The target is a DUF3303 domain-containing protein from Bacteria, perhaps one domain of it: MQFFVVTCVVPSETQDEGYTAFIKYMEDGALMDKFEGFELVARLHMPESGELCIICKAADNKALFKHFMFWRSAFGCEFLYRPALTCAEMVEMQKLHNSEMESKGF
The starting binder, a 74-residue minibinder: SSKKEKIKEKKEKLKKKLEKLHDIFENLLAQLAAVEEDEGGDEEDKAILEYQIKLLSDIIEDLEEELEELEAQD

Modelled complex:
């Protein structure tokens, strides 16, 4: 699975309704936060602007969609998905790049 | 400017929200039916849909209770 940084904006007209639903969601055990191909790592809320920052792991866009689509459909939340690497992943990718450059005489 | 005008405005906004949520609810039911018709369907996809339906149903019920209270003030 790959890391993603996801930013979300909750429309002001649905913030109260959306966060009331979020209370129920968390009380129910946040059941969509982990499933095959998806895992939530962190979710931070910035209520003054109605924004969230989410770090998660997902196998593909379909897994991301399974988690976020309910909130988008019900409350008009807007999501921007950005793929990201861990430090270890970045080191590994750089080592592979360096090795390829050596084999090509760079 | 009256209390009746504020109640009427709240009722109209709430009815519009409920209409949108009922449409989403019907769509989720259709998606669940499609997953159940597919004998090889993913049980986890089914569980996610069932939970989304349950959560939305709870939200709709709360809003319908609020609407009933507003209508009783007429």
């Amino acid at each position: 699975m790959q890391f993603f940084v996801v930013t979300c904006v909750v429309p002001s007209e649905t913030q109260d309704e959306g966060y009331t639903a979020f209370i129920k969601y968390m009380e129910d055990g946040a059941l969509m936060d982990k499933f095959e191909g998806f895992e939530l790592v962190a979710r931070l809320h910035m209520p003054e602007s109605g924004e969230l920052c989410i770090i998660c792991k997902a196998a593909d866009n379909k897994a991301l969609f399974k988690h976020f689509m309910f909130w988008r459909s019900a409350f008009g939340c807007e999501f921007l998905y950005r793929p990201a690497l861990t430090c270890a992943e970045m080191v590994e990718m750089q080592k592979l790049h360096n090795s390829e450059m050596e084999s090509k005489g760079f | 400017s009256s209390k009746k005008e504020k109640i009427k405005e709240k009722k109209e906004k709430l009815k519009k929200k409920l209409e949108k949520l009922h449409d989403i609810f019907e769509n989720l039911l259709a998606q669940l039916a499609a997953v159940e018709e597919d004998e090889g369907g993913d049980e986890e996809d089914k569980a996610i849909l069932e939970y989304q339906i349950k959560l939305l149903s709870d939200i709709i019920e709360d809003l319908e209770e609020e609407l009933e209270e507003l209508e009783a003030q007429d």

The site on the target combines helix residues, among them Glu17, Ala21, Lys24, Tyr25, Asp28, Lys66 and Phe70, with loop residues such as Leu31, Met32, Phe35 and Glu36. It is greasy in the middle, with charges scattered around it. The binder's helix 2 covers most of it: Leu55 packs on Lys24, Tyr25 and Phe70, while Tyr51 reaches Asp28. Helix 1 adds Lys17 against Glu17 and Ile24 against Ser73. The structures and the binding outcomes here are all computed, and none of them is an experimental result.

Problem: The first mutant carries three mutations in the binder's helix 2: Glu44 to Phe, Tyr51 to Trp and Asp62 to Gln. Glu44 packs on the target's Phe35 and Glu36 and hydrogen-bonds to the backbone of Glu36. Tyr51 packs on Tyr25, Asp28, Leu31 and Met32, with a hydrogen bond to Asp28. Asp62 forms a salt bridge with Lys24. Is this mutant predicted to improve on the best design so far, which is the starting binder?

Solution: No, it is a predicted step backward, and the starting binder stays the best. Trp51 keeps the Asp28 hydrogen bond and reaches Phe70 and Trp71, but Gln62 has no steady contact. One likely factor is that uncharged Gln cannot replace Asp's charge pairing with Lys24, though the three mutations cannot be separated.

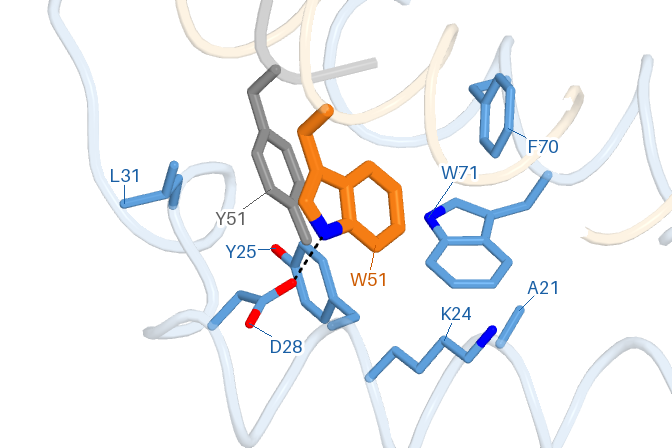
The binder's Tyr51 to Trp mutation, old side chain gray and new one orange, with the target's Ala21, Lys24, Tyr25, Asp28, Leu31, Phe70 and Trp71 in blue. The close-ups each come from a single predicted structure, whose polar contacts are dashed; the text goes by what most predictions agree on, which may be fewer bonds.

Problem: Next comes a single mutation in helix 1, Lys17 to Val. Lys17 packs on the target's Glu17. Is it true that this mutation would leave predicted binding unaffected?

Solution: Yes, predicted binding is essentially unchanged, and the mutation is not carried forward. Val17 still packs on Glu17, and the binder's Lys13 now forms a salt bridge with that same residue. Perhaps this nearby positive charge makes up for the one removed.

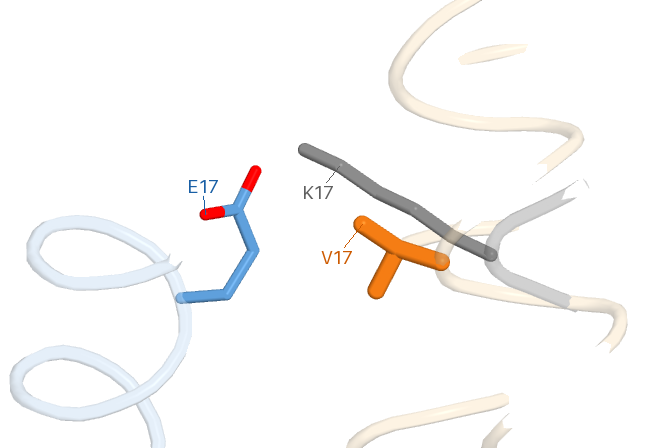
The binder's Lys17 to Val mutation beside the target's Glu17.

Problem: Lys17 to Val returns, now joined by Asp58 to Glu and Asp62 to Leu in helix 2. Asp58 sits uncomfortably near the target's Asp28, a like charge, and Asp62 pairs with Lys24. Does this mutant have better predicted affinity than the best design so far?

Solution: No, its predicted affinity is poorer, and the best design so far is unchanged. Leu62 packs on Lys24, while Glu58 stays close to Asp28. Since Val17 alone makes little difference, suspicion falls on the other two mutations or on the combination. Leu62 can no longer offer Lys24 an opposite charge, which may be part of the cost.

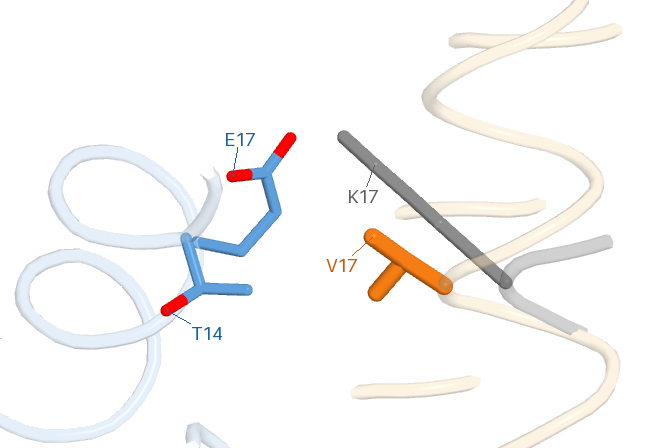
The binder's Lys17 to Val mutation in the triple mutant, with the target's Thr14 and Glu17.

Problem: Asp74, the binder's last residue, lies in a loop and has no steady contact with the target. The mutation is Asp74 to Leu. Is this mutant predicted to improve on the best design so far?

Solution: No, the two are predicted to be roughly equal, and Asp74 stays. Leu74 finds no steady contact either, so the mutation probably happens too far from the interface to matter.

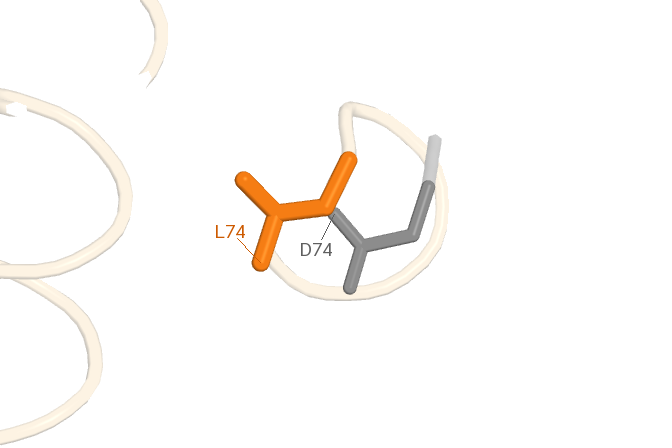
The binder's Asp74 to Leu mutation, with no target residue close enough to be drawn.

Problem: Leu55, in the middle of helix 2, packs on the target's Lys24, Tyr25 and Phe70. The mutation is Leu55 to Val. Would it leave predicted binding unaffected?

Solution: No, predicted binding drops a long way, and Leu55 stays. The model no longer settles on a trustworthy bound arrangement, so there are no new contacts to read. Val is smaller than Leu, and probably fills this greasy spot less well.

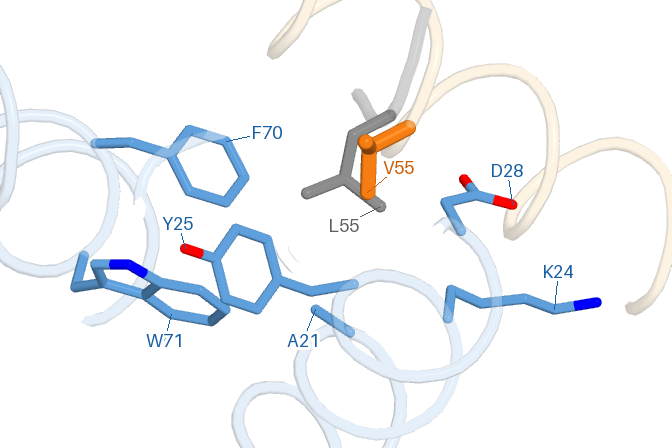
The binder's Leu55 to Val mutation, with the target's Ala21, Lys24, Tyr25, Asp28, Phe70 and Trp71.

Problem: Two mutations come together: Leu28 to Tyr in helix 1 and Tyr51 to Leu in helix 2. Leu28 only grazes the target's Phe70. Tyr51 packs on Tyr25, Asp28, Leu31 and Met32 and hydrogen-bonds to Asp28. Does the mutant have better predicted affinity than the best design so far?

Solution: No, its predicted affinity is far poorer, and neither mutation is kept. Again the model gives no reliable placement on the target. Leu51 has no polar group to offer Asp28, a plausible part of the loss, but Tyr28 could share the blame.

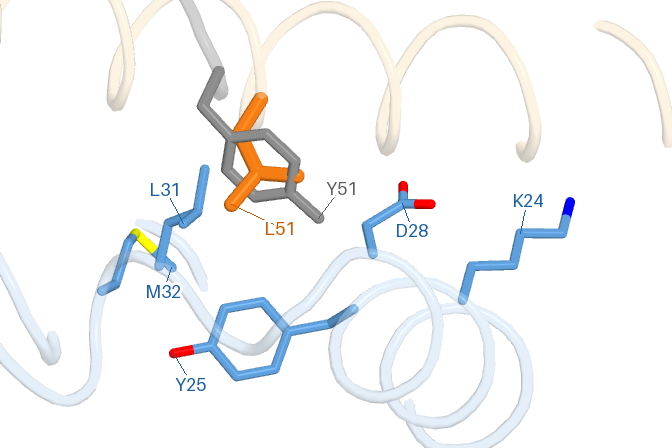
The binder's Tyr51 to Leu mutation, with the target's Lys24, Tyr25, Asp28, Leu31 and Met32.

Problem: Ile24, in helix 1, packs on the target's Ser73. The mutation is Ile24 to Thr, which swaps a greasy side chain for a smaller one carrying a hydroxyl. Is this mutant predicted to improve on the best design so far?

Solution: Yes, it is a predicted improvement, and Thr24 is carried forward into the new best design. Thr24 packs on Ser73 and Ala74 and hydrogen-bonds to the backbone of Ser73. The likely reason is polarity: Thr can form a hydrogen bond here that Ile cannot.

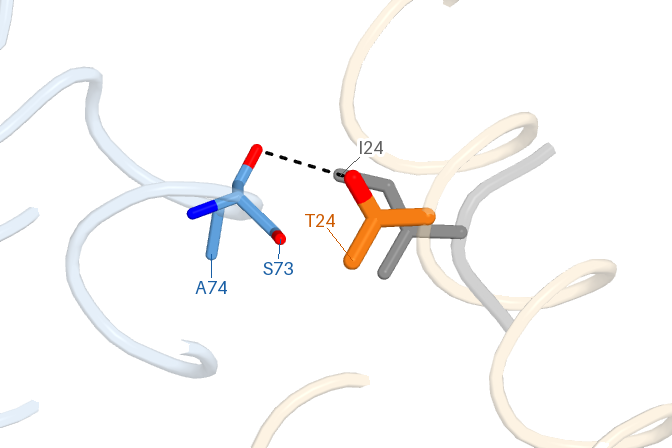
The binder's Ile24 to Thr mutation, with the target's Ser73 and Ala74.

Problem: Three helix 2 mutations now sit on top of Thr24: Glu44 to Gln, Ile48 to Val and Leu55 to Ile. Glu44 touches Phe35 and Glu36, Ile48 packs on Met32 and Phe35, and Leu55 covers Lys24, Tyr25 and Phe70. Would predicted binding be unaffected?

Solution: No, predicted binding falls steeply, and all three are dropped. Gln44 keeps Phe35 but loses Glu36, Val48 swaps Phe35 for Lys66, and Ile55 still packs on Tyr25 and Phe70. Val48, smaller than Ile, may fill its spot less fully, but the loss cannot be assigned to any one mutation.

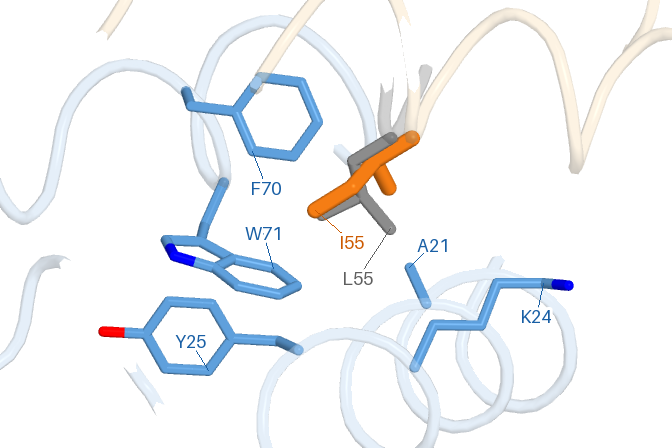
The binder's Leu55 to Ile mutation, with the target's Ala21, Lys24, Tyr25, Phe70 and Trp71.

Problem: Another triple mutant changes Glu44 to Arg, Asp45 to Tyr and Leu55 to Phe. Glu44 hydrogen-bonds to the backbone of the target's Glu36, Asp45 forms a salt bridge with Lys66, and Leu55 packs on Lys24, Tyr25 and Phe70. Does it have better predicted affinity than the best design so far?

Solution: No, its predicted affinity is far poorer, and the best design so far stands. No dependable bound arrangement emerges. Tyr45 lacks the negative charge that pairs with Lys66, which may contribute, though the mutations remain tangled together.

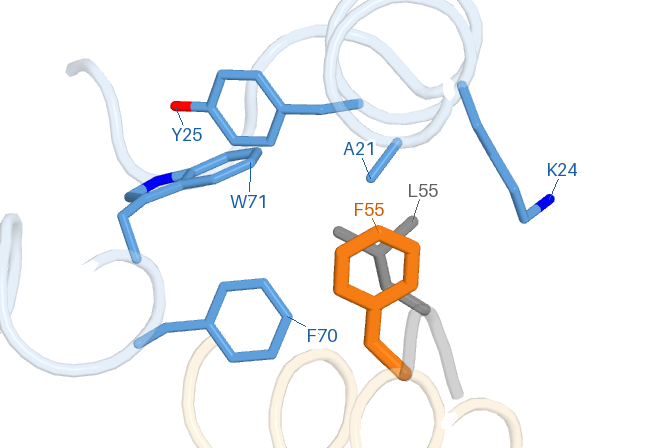
The binder's Leu55 to Phe mutation, with the target's Ala21, Lys24, Tyr25, Phe70 and Trp71.

Problem: In the best design so far, Lys54 of helix 2 has no steady contact with the target, although it paired with Asp28 in the starting model. The mutation is Lys54 to Glu, a reversal of charge. Is this mutant predicted to be an improvement?

Solution: No, it is predicted to be roughly equal, and Lys54 stays. Glu54 has no steady contact either, which fits the small effect.

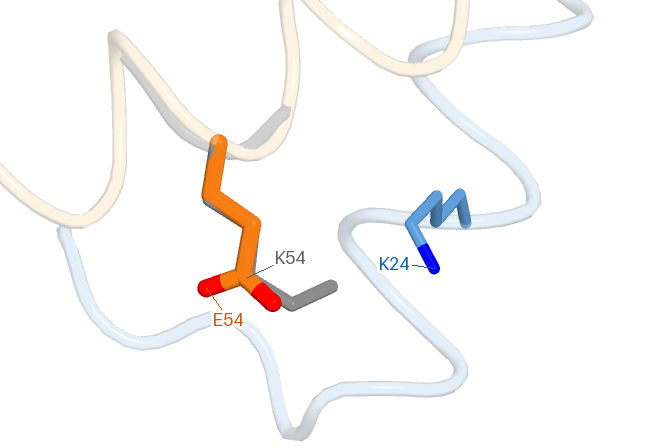
The binder's Lys54 to Glu mutation near the target's Lys24.

Problem: Glu44 to Lys now comes alone. Glu44 packs on the target's Phe35 and Glu36 and hydrogen-bonds to the backbone of Glu36. Is it true that this mutation would leave predicted binding unaffected?

Solution: No, predicted binding drops, and Glu44 stays. Lys44 does gain a salt bridge with Glu36, yet it loses both the packing on Phe35 and the backbone hydrogen bond. The new charge pair apparently does not repay those losses.

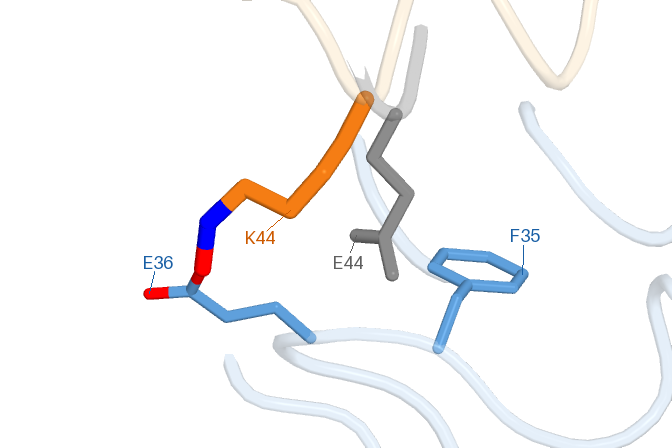
The binder's Glu44 to Lys mutation, with the target's Phe35 and Glu36.

Problem: Two helix 1 mutations come together, Glu9 to Ala and His22 to Lys. Neither original residue has a steady contact with the target. Does the mutant have better predicted affinity than the best design so far?

Solution: No, its predicted affinity is about equal, and neither mutation is kept. Ala9 and Lys22 make no steady contact either. Small shifts elsewhere, with Leu21 gaining Phe75 and Lys17 losing a hydrogen bond to the backbone of Glu13, may roughly cancel.

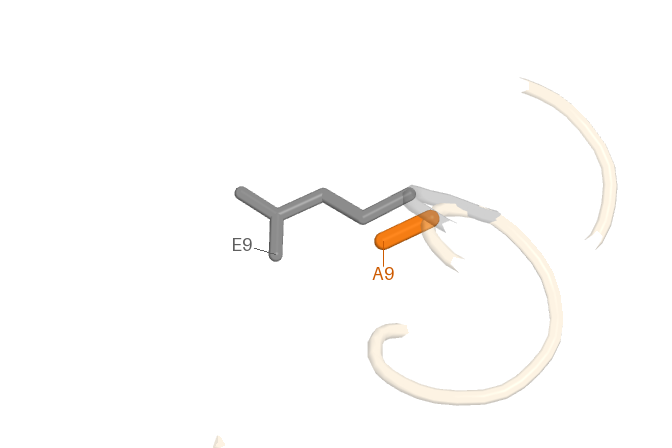
The binder's Glu9 to Ala mutation, with no target residue close enough to be drawn.

Problem: The next mutant combines Glu12 to Ala and Lys20 to Arg in helix 1 with Asp42 to Ser in the loop between the helices. None of the three original residues has a steady contact with the target. Is it predicted to improve on the best design so far?

Solution: Yes, it is a predicted improvement, and all three mutations are carried forward. Ala12 and Ser42 stay clear of the target, while Arg20 comes lightly against the stretch from Arg72 to Gly76. Arg is larger than Lys and may reach this stretch better, but nothing here isolates its share.

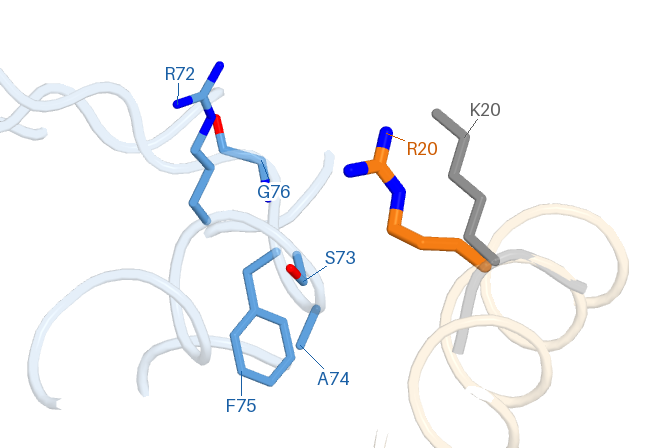
The binder's Lys20 to Arg mutation, with the target's Arg72, Ser73, Ala74, Phe75 and Gly76.

Problem: Lys16, also in helix 1, has no steady contact with the target. The mutation is Lys16 to Arg. Would it leave predicted binding unaffected?

Solution: Yes, predicted binding is essentially unaffected, and Lys16 stays. Arg16 makes no steady contact, and the positive charge is preserved, so little changes.

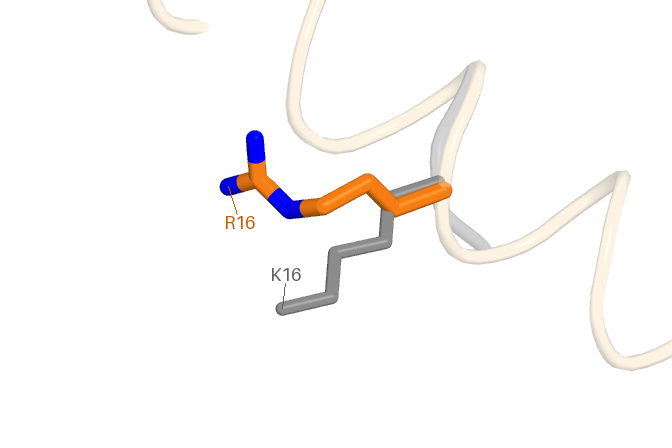
The binder's Lys16 to Arg mutation, with no target residue close enough to be drawn.

Problem: Position 17 comes up again, this time as Lys17 to Tyr. In the best design so far, Lys17 packs on the target's Glu17, forms a salt bridge with it, and hydrogen-bonds to the backbone of Glu13. Does the mutant have better predicted affinity?

Solution: No, its predicted affinity is poorer, and Lys17 stays. Tyr17 packs on Thr14, Glu17 and Phe75, but being uncharged it cannot keep the salt bridge. That probably matters more here than it did for Val17, when Lys17 had no such bridge to lose and Lys13 supplied one.

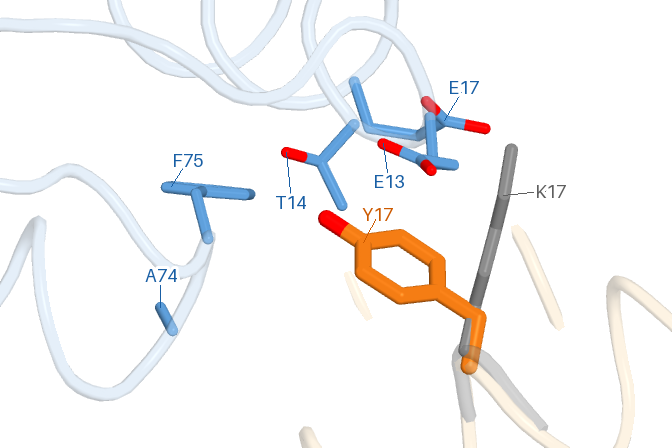
The binder's Lys17 to Tyr mutation, with the target's Glu13, Thr14, Glu17, Ala74 and Phe75.

Problem: This mutant pairs Asp58 to Glu with Leu70 to Ala, both in helix 2. Asp58 packs on the target's Lys24, and Leu70 has no steady contact. Is it predicted to improve on the best design so far?

Solution: Yes, it is a predicted improvement, and both mutations are carried forward. Glu58 still packs on Lys24 but now lies near Asp28, a like charge, and Ala70 touches nothing steadily. These contacts do not explain the gain.

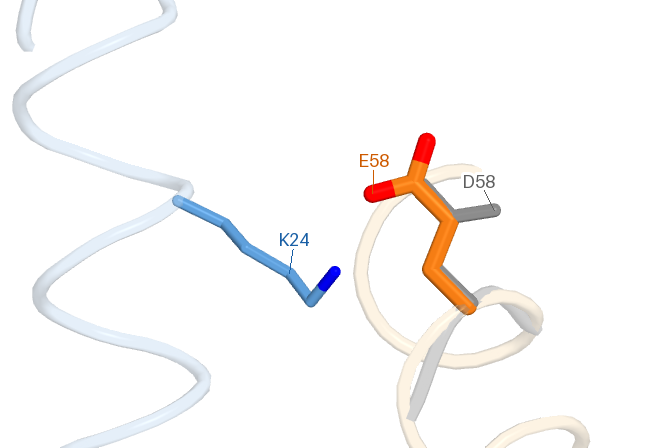
The binder's Asp58 to Glu mutation beside the target's Lys24.

This last mutant is the best design overall, predicted to be far better than the start. It carries Glu12 to Ala, Lys20 to Arg, Ile24 to Thr, Asp42 to Ser, Asp58 to Glu and Leu70 to Ala: SSKKEKIKEKKAKLKKKLERLHDTFENLLAQLAAVEEDEGGSEEDKAILEYQIKLLSEIIEDLEEELEEAEAQD

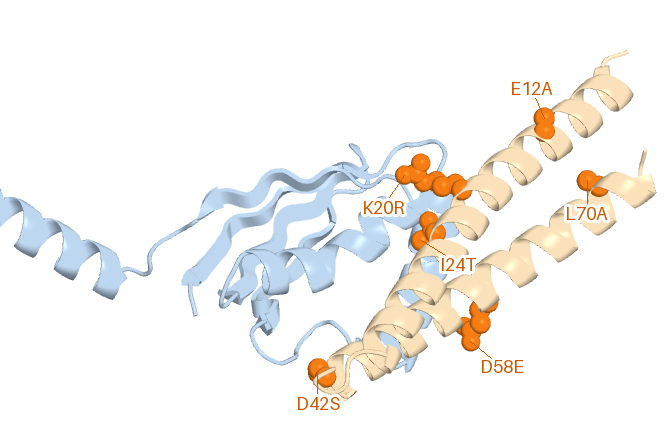
The whole final complex, target in pale blue and binder in pale orange, with the side chains that differ from the start as orange spheres.

What does this target want from a binder? The predictions favor a greasy core on helix 2, with Leu55 at its center against Phe70 and Lys24. Val alone is very costly there, and Ile and Phe appear only in mutants that fare badly. Ile48 beside Met32 and Phe35, and Tyr51 beside Asp28, also look worth keeping, though their replacements were never tried alone. Around that core, acids suit their places: Glu44 at the backbone of Glu36, where Lys alone does worse, and, less certainly, Asp45 facing Lys66 and Asp62 facing Lys24. On helix 1, a small polar Thr24 suits Ser73, Arg20 may help along the neighboring stretch, and Lys17 is a better choice than Tyr opposite Glu17, while Val is tolerated in the starting design. Avoid shrinking Leu55 or trading away Glu44, and expect little from single changes at positions that do not touch the target.